# Side chains at the interface of a minibinder and an OmpH family protein

A phenylalanine on one of the target's helices stood out at this site, because three aromatic side chains of the starting binder gathered around it. The target was an OmpH family outer membrane protein from Longimicrobium, possibly just one domain of it, and the binder was a 65-residue, three-helix miniprotein.

Target sequence: MGSVRAAALAVCLVALPAYAQVRPMSTAVPAPSAPGATAGAAARGWYTELQRISVRLQRVHEAALENPALRARRDALMRAIKDGMDEADPELRTIAARAERIPAEVEAARRQGDAQRLRSLDRELAQIQARFINVEQGVLRQESVARQLRAYEELLRRQMIAIEPMTESLLARGTDLRRLIEASVSPAQRE

Starting binder: LSFFLFLLQSKEGNKAFLKFLKDFAEFLEENDDDDDDTPEFFRKLQKNLINKAFSEFVKFYRSSS

Here is the predicted structure of the unmutated complex.
């Protein structure tokens, strides 16, 4: 499936998708114009606004997590996910140890100008990432874990709204901006 | 999704995401909007962000041993 690609794009804009469990009304956001028109100038505006929204939402998110009960729920959820992953793929512990060494090896290869080793390390890291993502997605599909995640996200959203009443509108706008930016940088858009 | 959830909940992950947004905005101010290099630069920054987020996740995964 396209899980690895979807995860890669979502990581770019990760601060906003998790909060956007509410369906935004902004399906009316216009599609980008024909390629090469004003796409670049519009993208800079969208990107600048997304940055401002993200900083504001991240500050609110950090303030929400000053609540110890919310942190305890987050920690319990993360442990449930890790335990599920360990059970599903026992080799992940060994592979995680390898993944932890790769950044130092990349740095060394960069200093040595060893382009072939850099490409080999990049492929290895991508393979490890895909394996982790695939196992994690399987765990997140388990009903008990999915329920815990949804309950946590709802509690987090309520805490953020209590701190910043504009939270939902900021999340909706951020989701719209993410979609516009993703459309403007898609390889299919550049044909 | 936990990959992204972990990123949202660590100060290091938040910092990396904000740096990604800043770096791309600066690139756009320094270069023409329709430059052929823009999609390549964006994908390079995405990859760096993904790698940093994964590195933080691996630290978490191993610290719970």

Nothing was tested at the bench, so every structure and binding effect here is a model's prediction. Each mutant was made from the best design so far, called the baseline, and all changes were to the binder.

## 1. F20W, D35W

With F20W and D35W in place, predicted binding roughly matched the baseline. W20 leaned more fully on target Y47, and W35 reached from a loop to target G40, A43 and V185. The added contact brought no clear gain, so neither was kept.

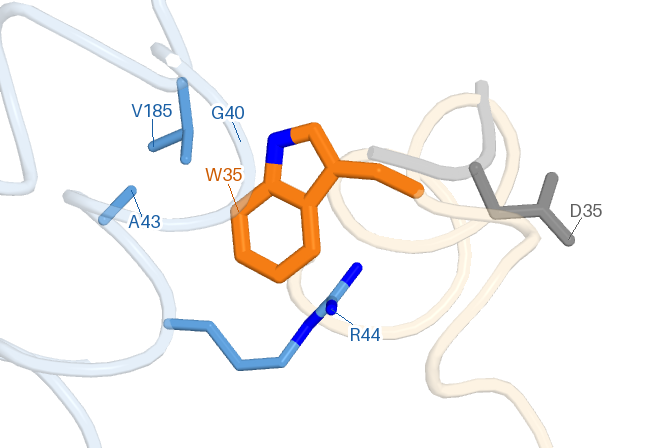
D35W near target G40, A43, R44 and V185, with the old side chain gray, the new one orange and target residues blue. Here and below, any dashes link polar atoms that lie close in one sampled model; the text follows the consensus of the predictions, so the two can differ.

## 2. F4G, F20L, L21I, F54N

This mutant carried F4G, F20L, L21I and F54N, and predicted binding declined sharply. No reliable complex emerged. F54 had nestled among target L125, I128, Q129 and F132, a largely greasy patch that a small polar asparagine would probably fill poorly, though the other changes may have contributed.

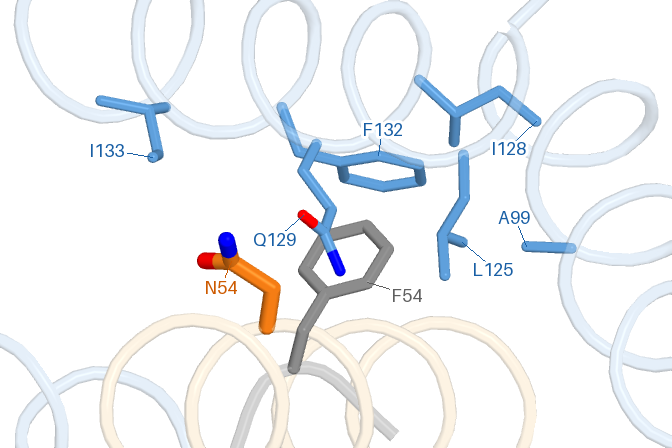
F54N with target L125, I128, Q129 and F132.

## 3. F4N, L8M, F17T, F42E

Given F4N, L8M, F17T and F42E, the modelled binder appeared to equal the baseline. T17 gave up contact with target C12, L13 and A15, and E42 left target V185. The binder repositioned and M8 made a backbone hydrogen bond with target H61, perhaps compensating.

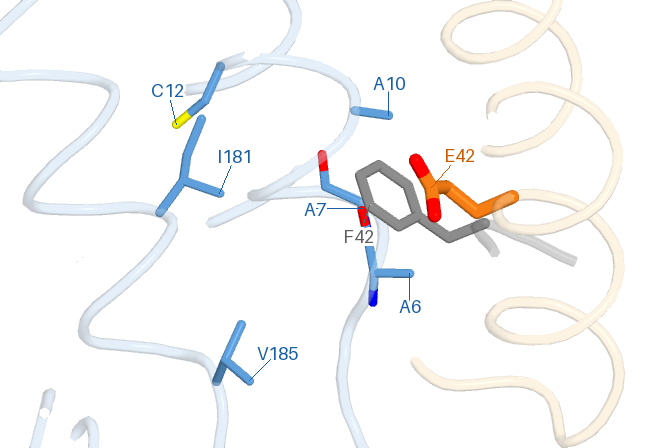
F42E with target A7, A10, I181 and V185.

## 4. F20M, S64A

Once F20M and S64A were engineered in, the binder was predicted to be an essentially unchanged partner. M20 met target V11, and A64 stayed beside target K82 while adding a backbone hydrogen bond with R79. Meanwhile, binder F17 lost target C12.

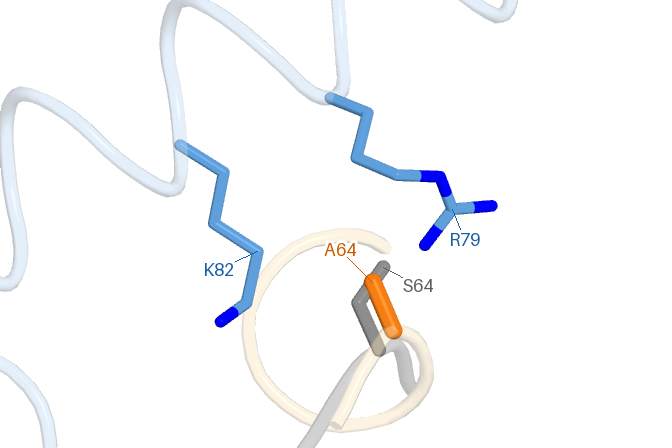
S64A beside target R79 and K82.

## 5. R43Y, I50L, A53L, S65V

A look at R43Y, I50L, A53L and S65V showed little movement in predicted binding. Binder positions 43 and 53 made no lasting contact before or after, and V65 only grazed target R93. L50 traded target A8 for Q129.

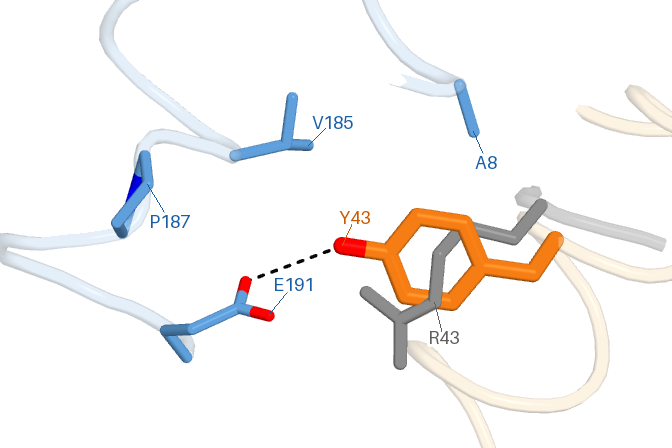
R43Y with target A8, V185, P187 and E191.

## 6. L18A, L28E, Y61F, R62K

With L18A, L28E, Y61F and R62K, the binder was computed to perform about as well as the baseline. A18 let go of target V55. F61 lost the hydrogen bond to target D86 but stayed against L92 and F132, suggesting the ring mattered more than the hydroxyl. K62 preserved the salt bridge to target E100.

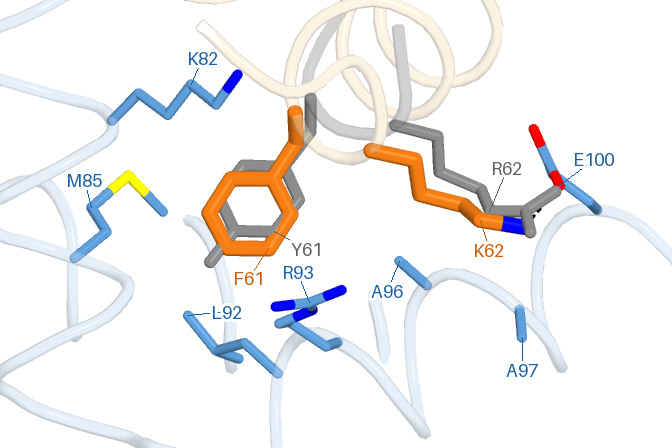
Y61F and R62K among target K82, L92, R93, A96 and E100.

## 7. L8Q, D34N, Q46M, K59H

The changes were L8Q, D34N, Q46M and K59H, and the predicted outcome was no real difference. These positions skimmed the target at most, before and after, so there was probably little to lose. The starting design remained the baseline.

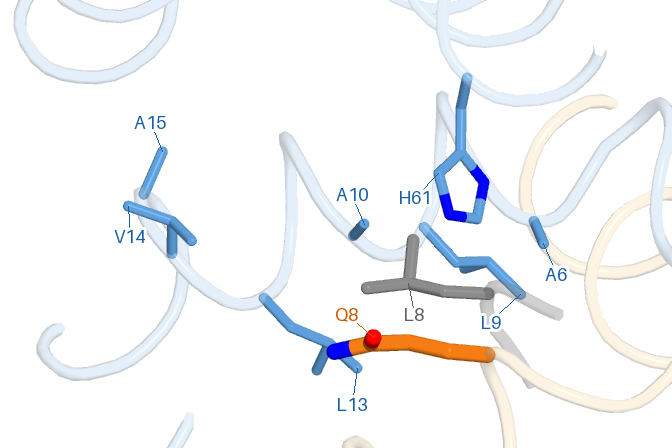
L8Q near target L13 and H61.

## 8. Q9E, N14Q, F17Y, A25I

With Q9E, N14Q, F17Y and A25I, the binder appeared to outbind the baseline in the model. Q9 had rested against target H61 and R74, whereas E9 hydrogen-bonded to target H61 and Y152, both plausible donors for a carboxylate. I25 reached target Y47 and Q51, which alanine had only brushed.

Those gains may have outweighed Q14 losing the hydrogen bond to target E62 and Y17 making lighter contact than F17. All four changes went into the new baseline.

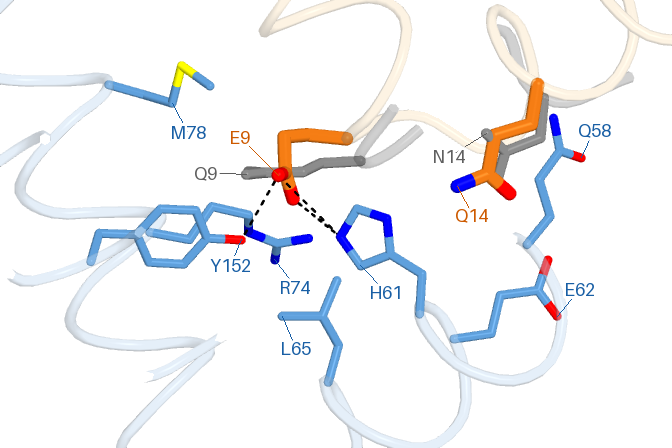
Q9E and N14Q near target Q58, H61, E62, R74 and Y152.

## 9. L5E, L21F, K22R, F60A

Adding L5E, L21F, K22R and F60A made the binder a looser partner by prediction. L5 and F60 had both covered target M78. E5 instead sat near the like charge of target E153, and A60 fell out of contact. F21 added target Y47, apparently too little to compensate.

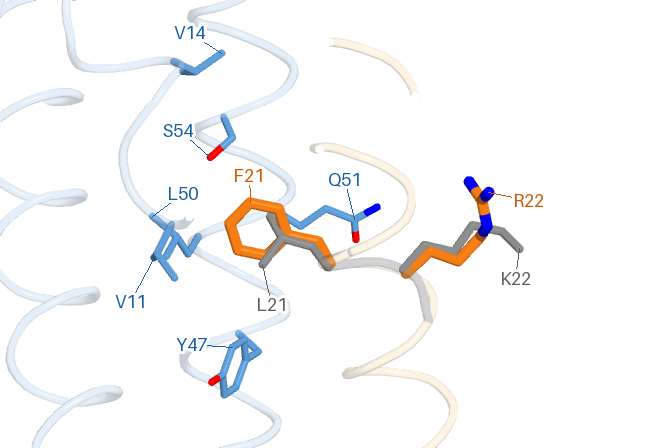
L21F and K22R near target Y47, L50, Q51 and S54.

## 10. Q46N, R62F

Together, Q46N and R62F impaired predicted binding. N46 hardly reached the target. F62 lay across target R93, A96, A97 and E100 but could not form arginine's salt bridge. The binder also moved, pulling its F6 and F60 off target M78 and its F57 off M85. The contacts didn't single out a cause.

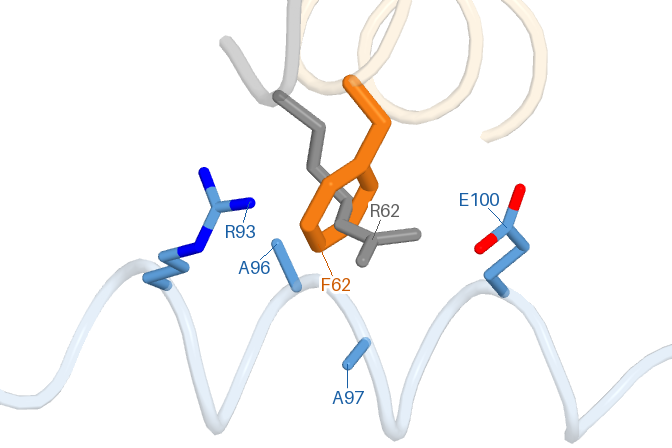
R62F against target R93, A96, A97 and E100.

## 11. S2G, S65D

With S2G and S65D in place, the binder was predicted to outperform the baseline. S65 had made only glancing contact, but D65 formed salt bridges with target K82 and R93, despite the nearby acid D86.

G2 itself touched little, though its flexibility may have helped binder L1 make a backbone-to-backbone hydrogen bond with target M78, and binder F4 a backbone bond with target E136. The M78 and M85 contacts lost in mutant 10 were lost here too, so they seemed dispensable. This became the baseline.

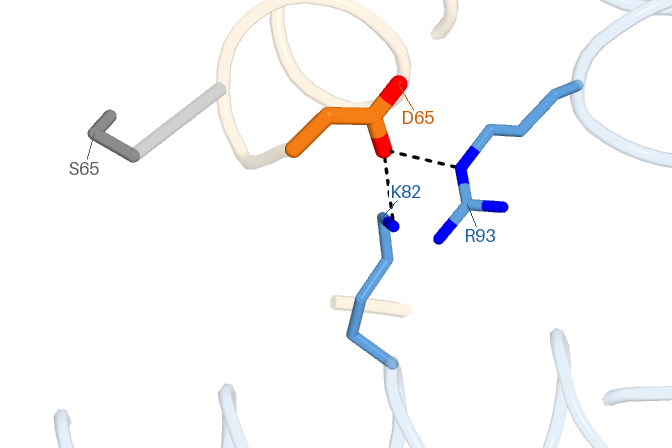
S65D beside target K82 and R93.

## 12. F4Y, L8W, K22Q, V58R

Next came F4Y, L8W, K22Q and V58R, and the computed result was a steep decline. Y4 left target E136 for M25, and binder L5 also lost its backbone bond to E136. R58 put a long, charged chain where valine had fitted against target A96 and A99. W8 reached target L16 and P17, and Q22 bonded to target Q51, without rescuing the mutant.

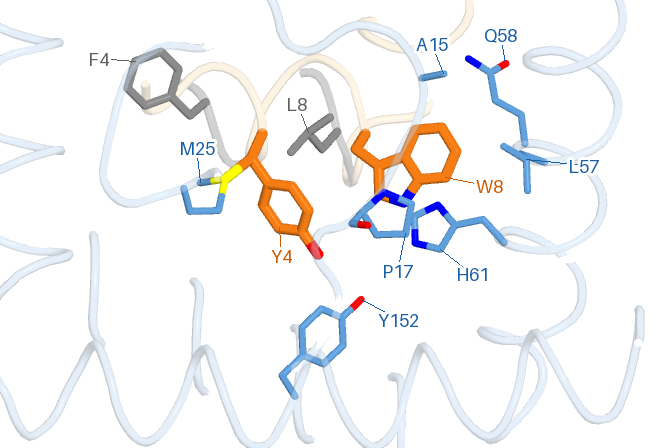
F4Y and L8W with target P17, M25 and H61.

## 13. F4W, L18G, F54L, V58R

With F4W, L18G, F54L and V58R, the modelled binder fell far below the baseline. It had no trustworthy placement, leaving only the old contacts as clues. Glycine removed the side chain lying along target S54, V55 and Q58 and may have weakened the second helix, while L54 offered target F132 no ring. V58R had now appeared in two large declines, though never alone.

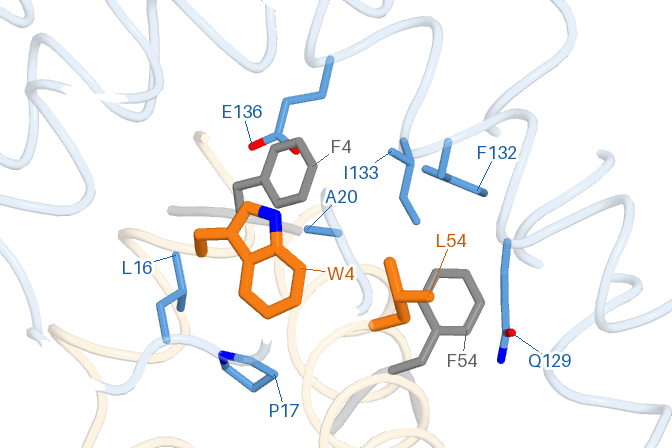
F4W and F54L with target Q129, F132, I133 and E136.

## 14. L1M, L8K, F24M, R62L

Engineering in L1M, L8K, F24M and R62L gave the target a tighter predicted partner. M1 kept the hold on target M78, M24 stayed on target Y47, and K8 was peripheral.

L62 surrendered the salt bridge to target E100 but lay against R93, A96, A97 and E100, with a backbone hydrogen bond to R93. Since F62 had covered the same residues in a weaker mutant, shape or the accompanying changes probably mattered more than greasiness alone. All four were carried forward.

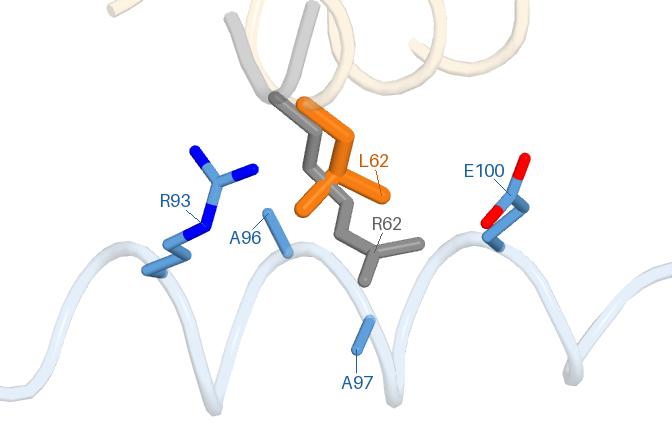
R62L against target R93, A96, A97 and E100.

## 15. F4H, E9H, L21Y, Y61E

The combination of F4H, E9H, L21Y and Y61E weakened predicted binding. H4 kept its backbone bond to target E136 but lost I133 and Q137. H9 exchanged target H61 and Y152 for E153. E61 paired with target K82 but abandoned L92 and F132. Y21 gained a hydrogen bond to target E182, which seemingly couldn't offset these losses.

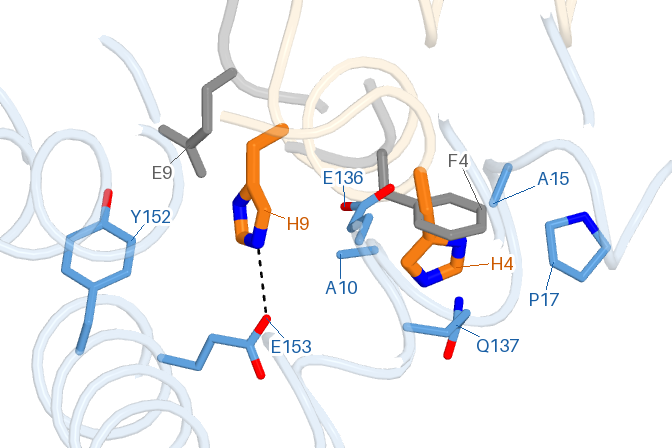
E9H and F4H near target E136, Q137, Y152 and E153.

## 16. K11E, E29L, F54Y, F57Y

With K11E, E29L, F54Y and F57Y, the binder was predicted to underperform the baseline badly. E11 brought like charge near target E62. Y54 slid off target L125 and I128 toward I133, perhaps because its hydroxyl fitted poorly there. L29 stayed against target R44, and Y57 against target F132.

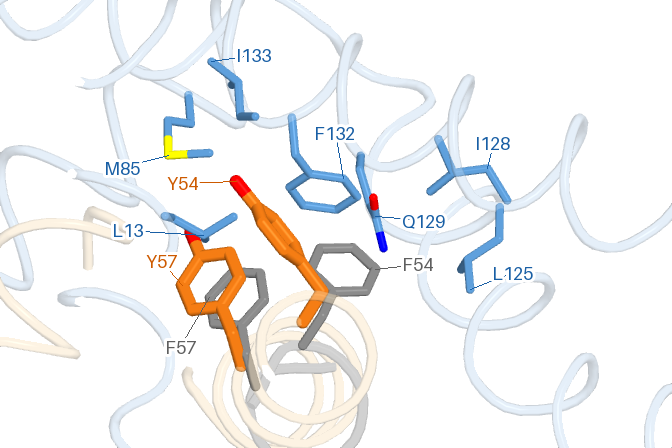
F54Y and F57Y around target L125, I128, F132 and I133.

## 17. L7W, E9M, L28Y, N51L

The binder received L7W, E9M, L28Y and N51L, and predicted binding declined. M9 kept a backbone bond with target H61 but lost Y152, and L51 couldn't reproduce asparagine's hydrogen bond to target Q129. W7 found no partner, while Y28 left target A43, R44 and Y47 for V185 and R190. Binder M1 and F4 also lost their backbone bonds.

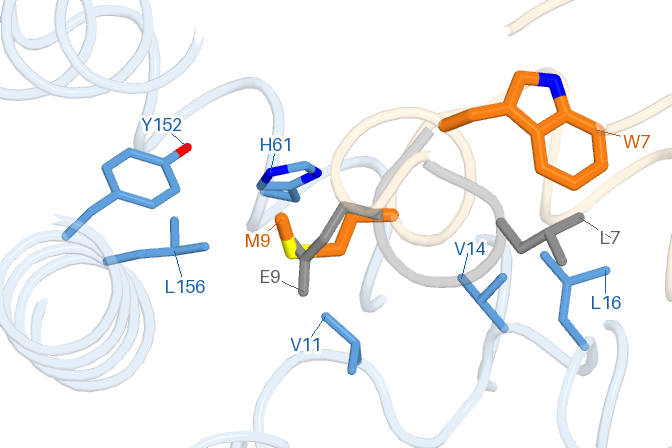
E9M and L7W with target L16, H61, Y152 and L156.

## What the target wanted

Mutant 14 was the best overall, with a confidently modelled interface and far better predicted binding than the start. It carried L1M, S2G, L8K, Q9E, N14Q, F17Y, F24M, A25I, R62L and S65D.

Final binder: MGFFLFLKESKEGQKAYLKFLKDMIEFLEENDDDDDDTPEFFRKLQKNLINKAFSEFVKFYLSSD

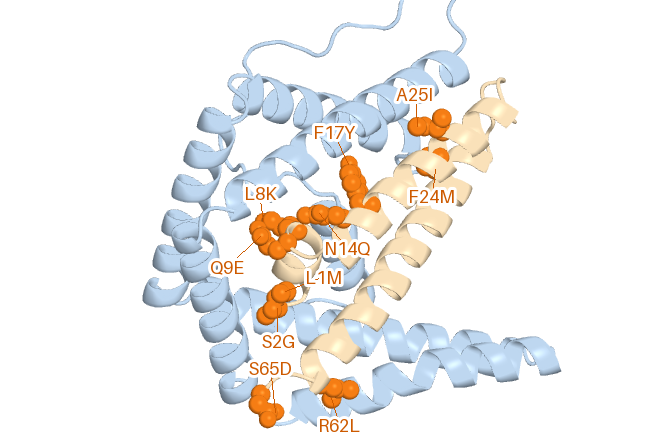
The final complex, with the target pale blue, the binder pale orange and the changed side chains as orange spheres.

Changes always came in groups, so these preferences are inferences. The predictions favored aromatic rings at binder 54, 57 and 61 around target F132, particularly phenylalanine at 54, where every replacement accompanied a large decline. Compact aliphatic residues, binder V58 and L62, suited the surface around target A96. On the second helix, nonpolar binder L21, M24, I25 and L28 covered the stretch around target Y47 and Q51.

The predictions also favored specific polar contacts: binder E9 with target H61 and Y152, binder N51 with target Q129, and backbone bonds from binder 1 to target M78 and from binder 3–5 to target E136. An acid at 65 was plausible beside target K82 and R93, though its salt bridges weren't evident in the final model.

They argued against arginine at binder 58, trading the ring at 61 for an acid, and acids at 5 or 11 near the target's glutamates. Extra bulk at positions that never reached the target showed no predicted benefit.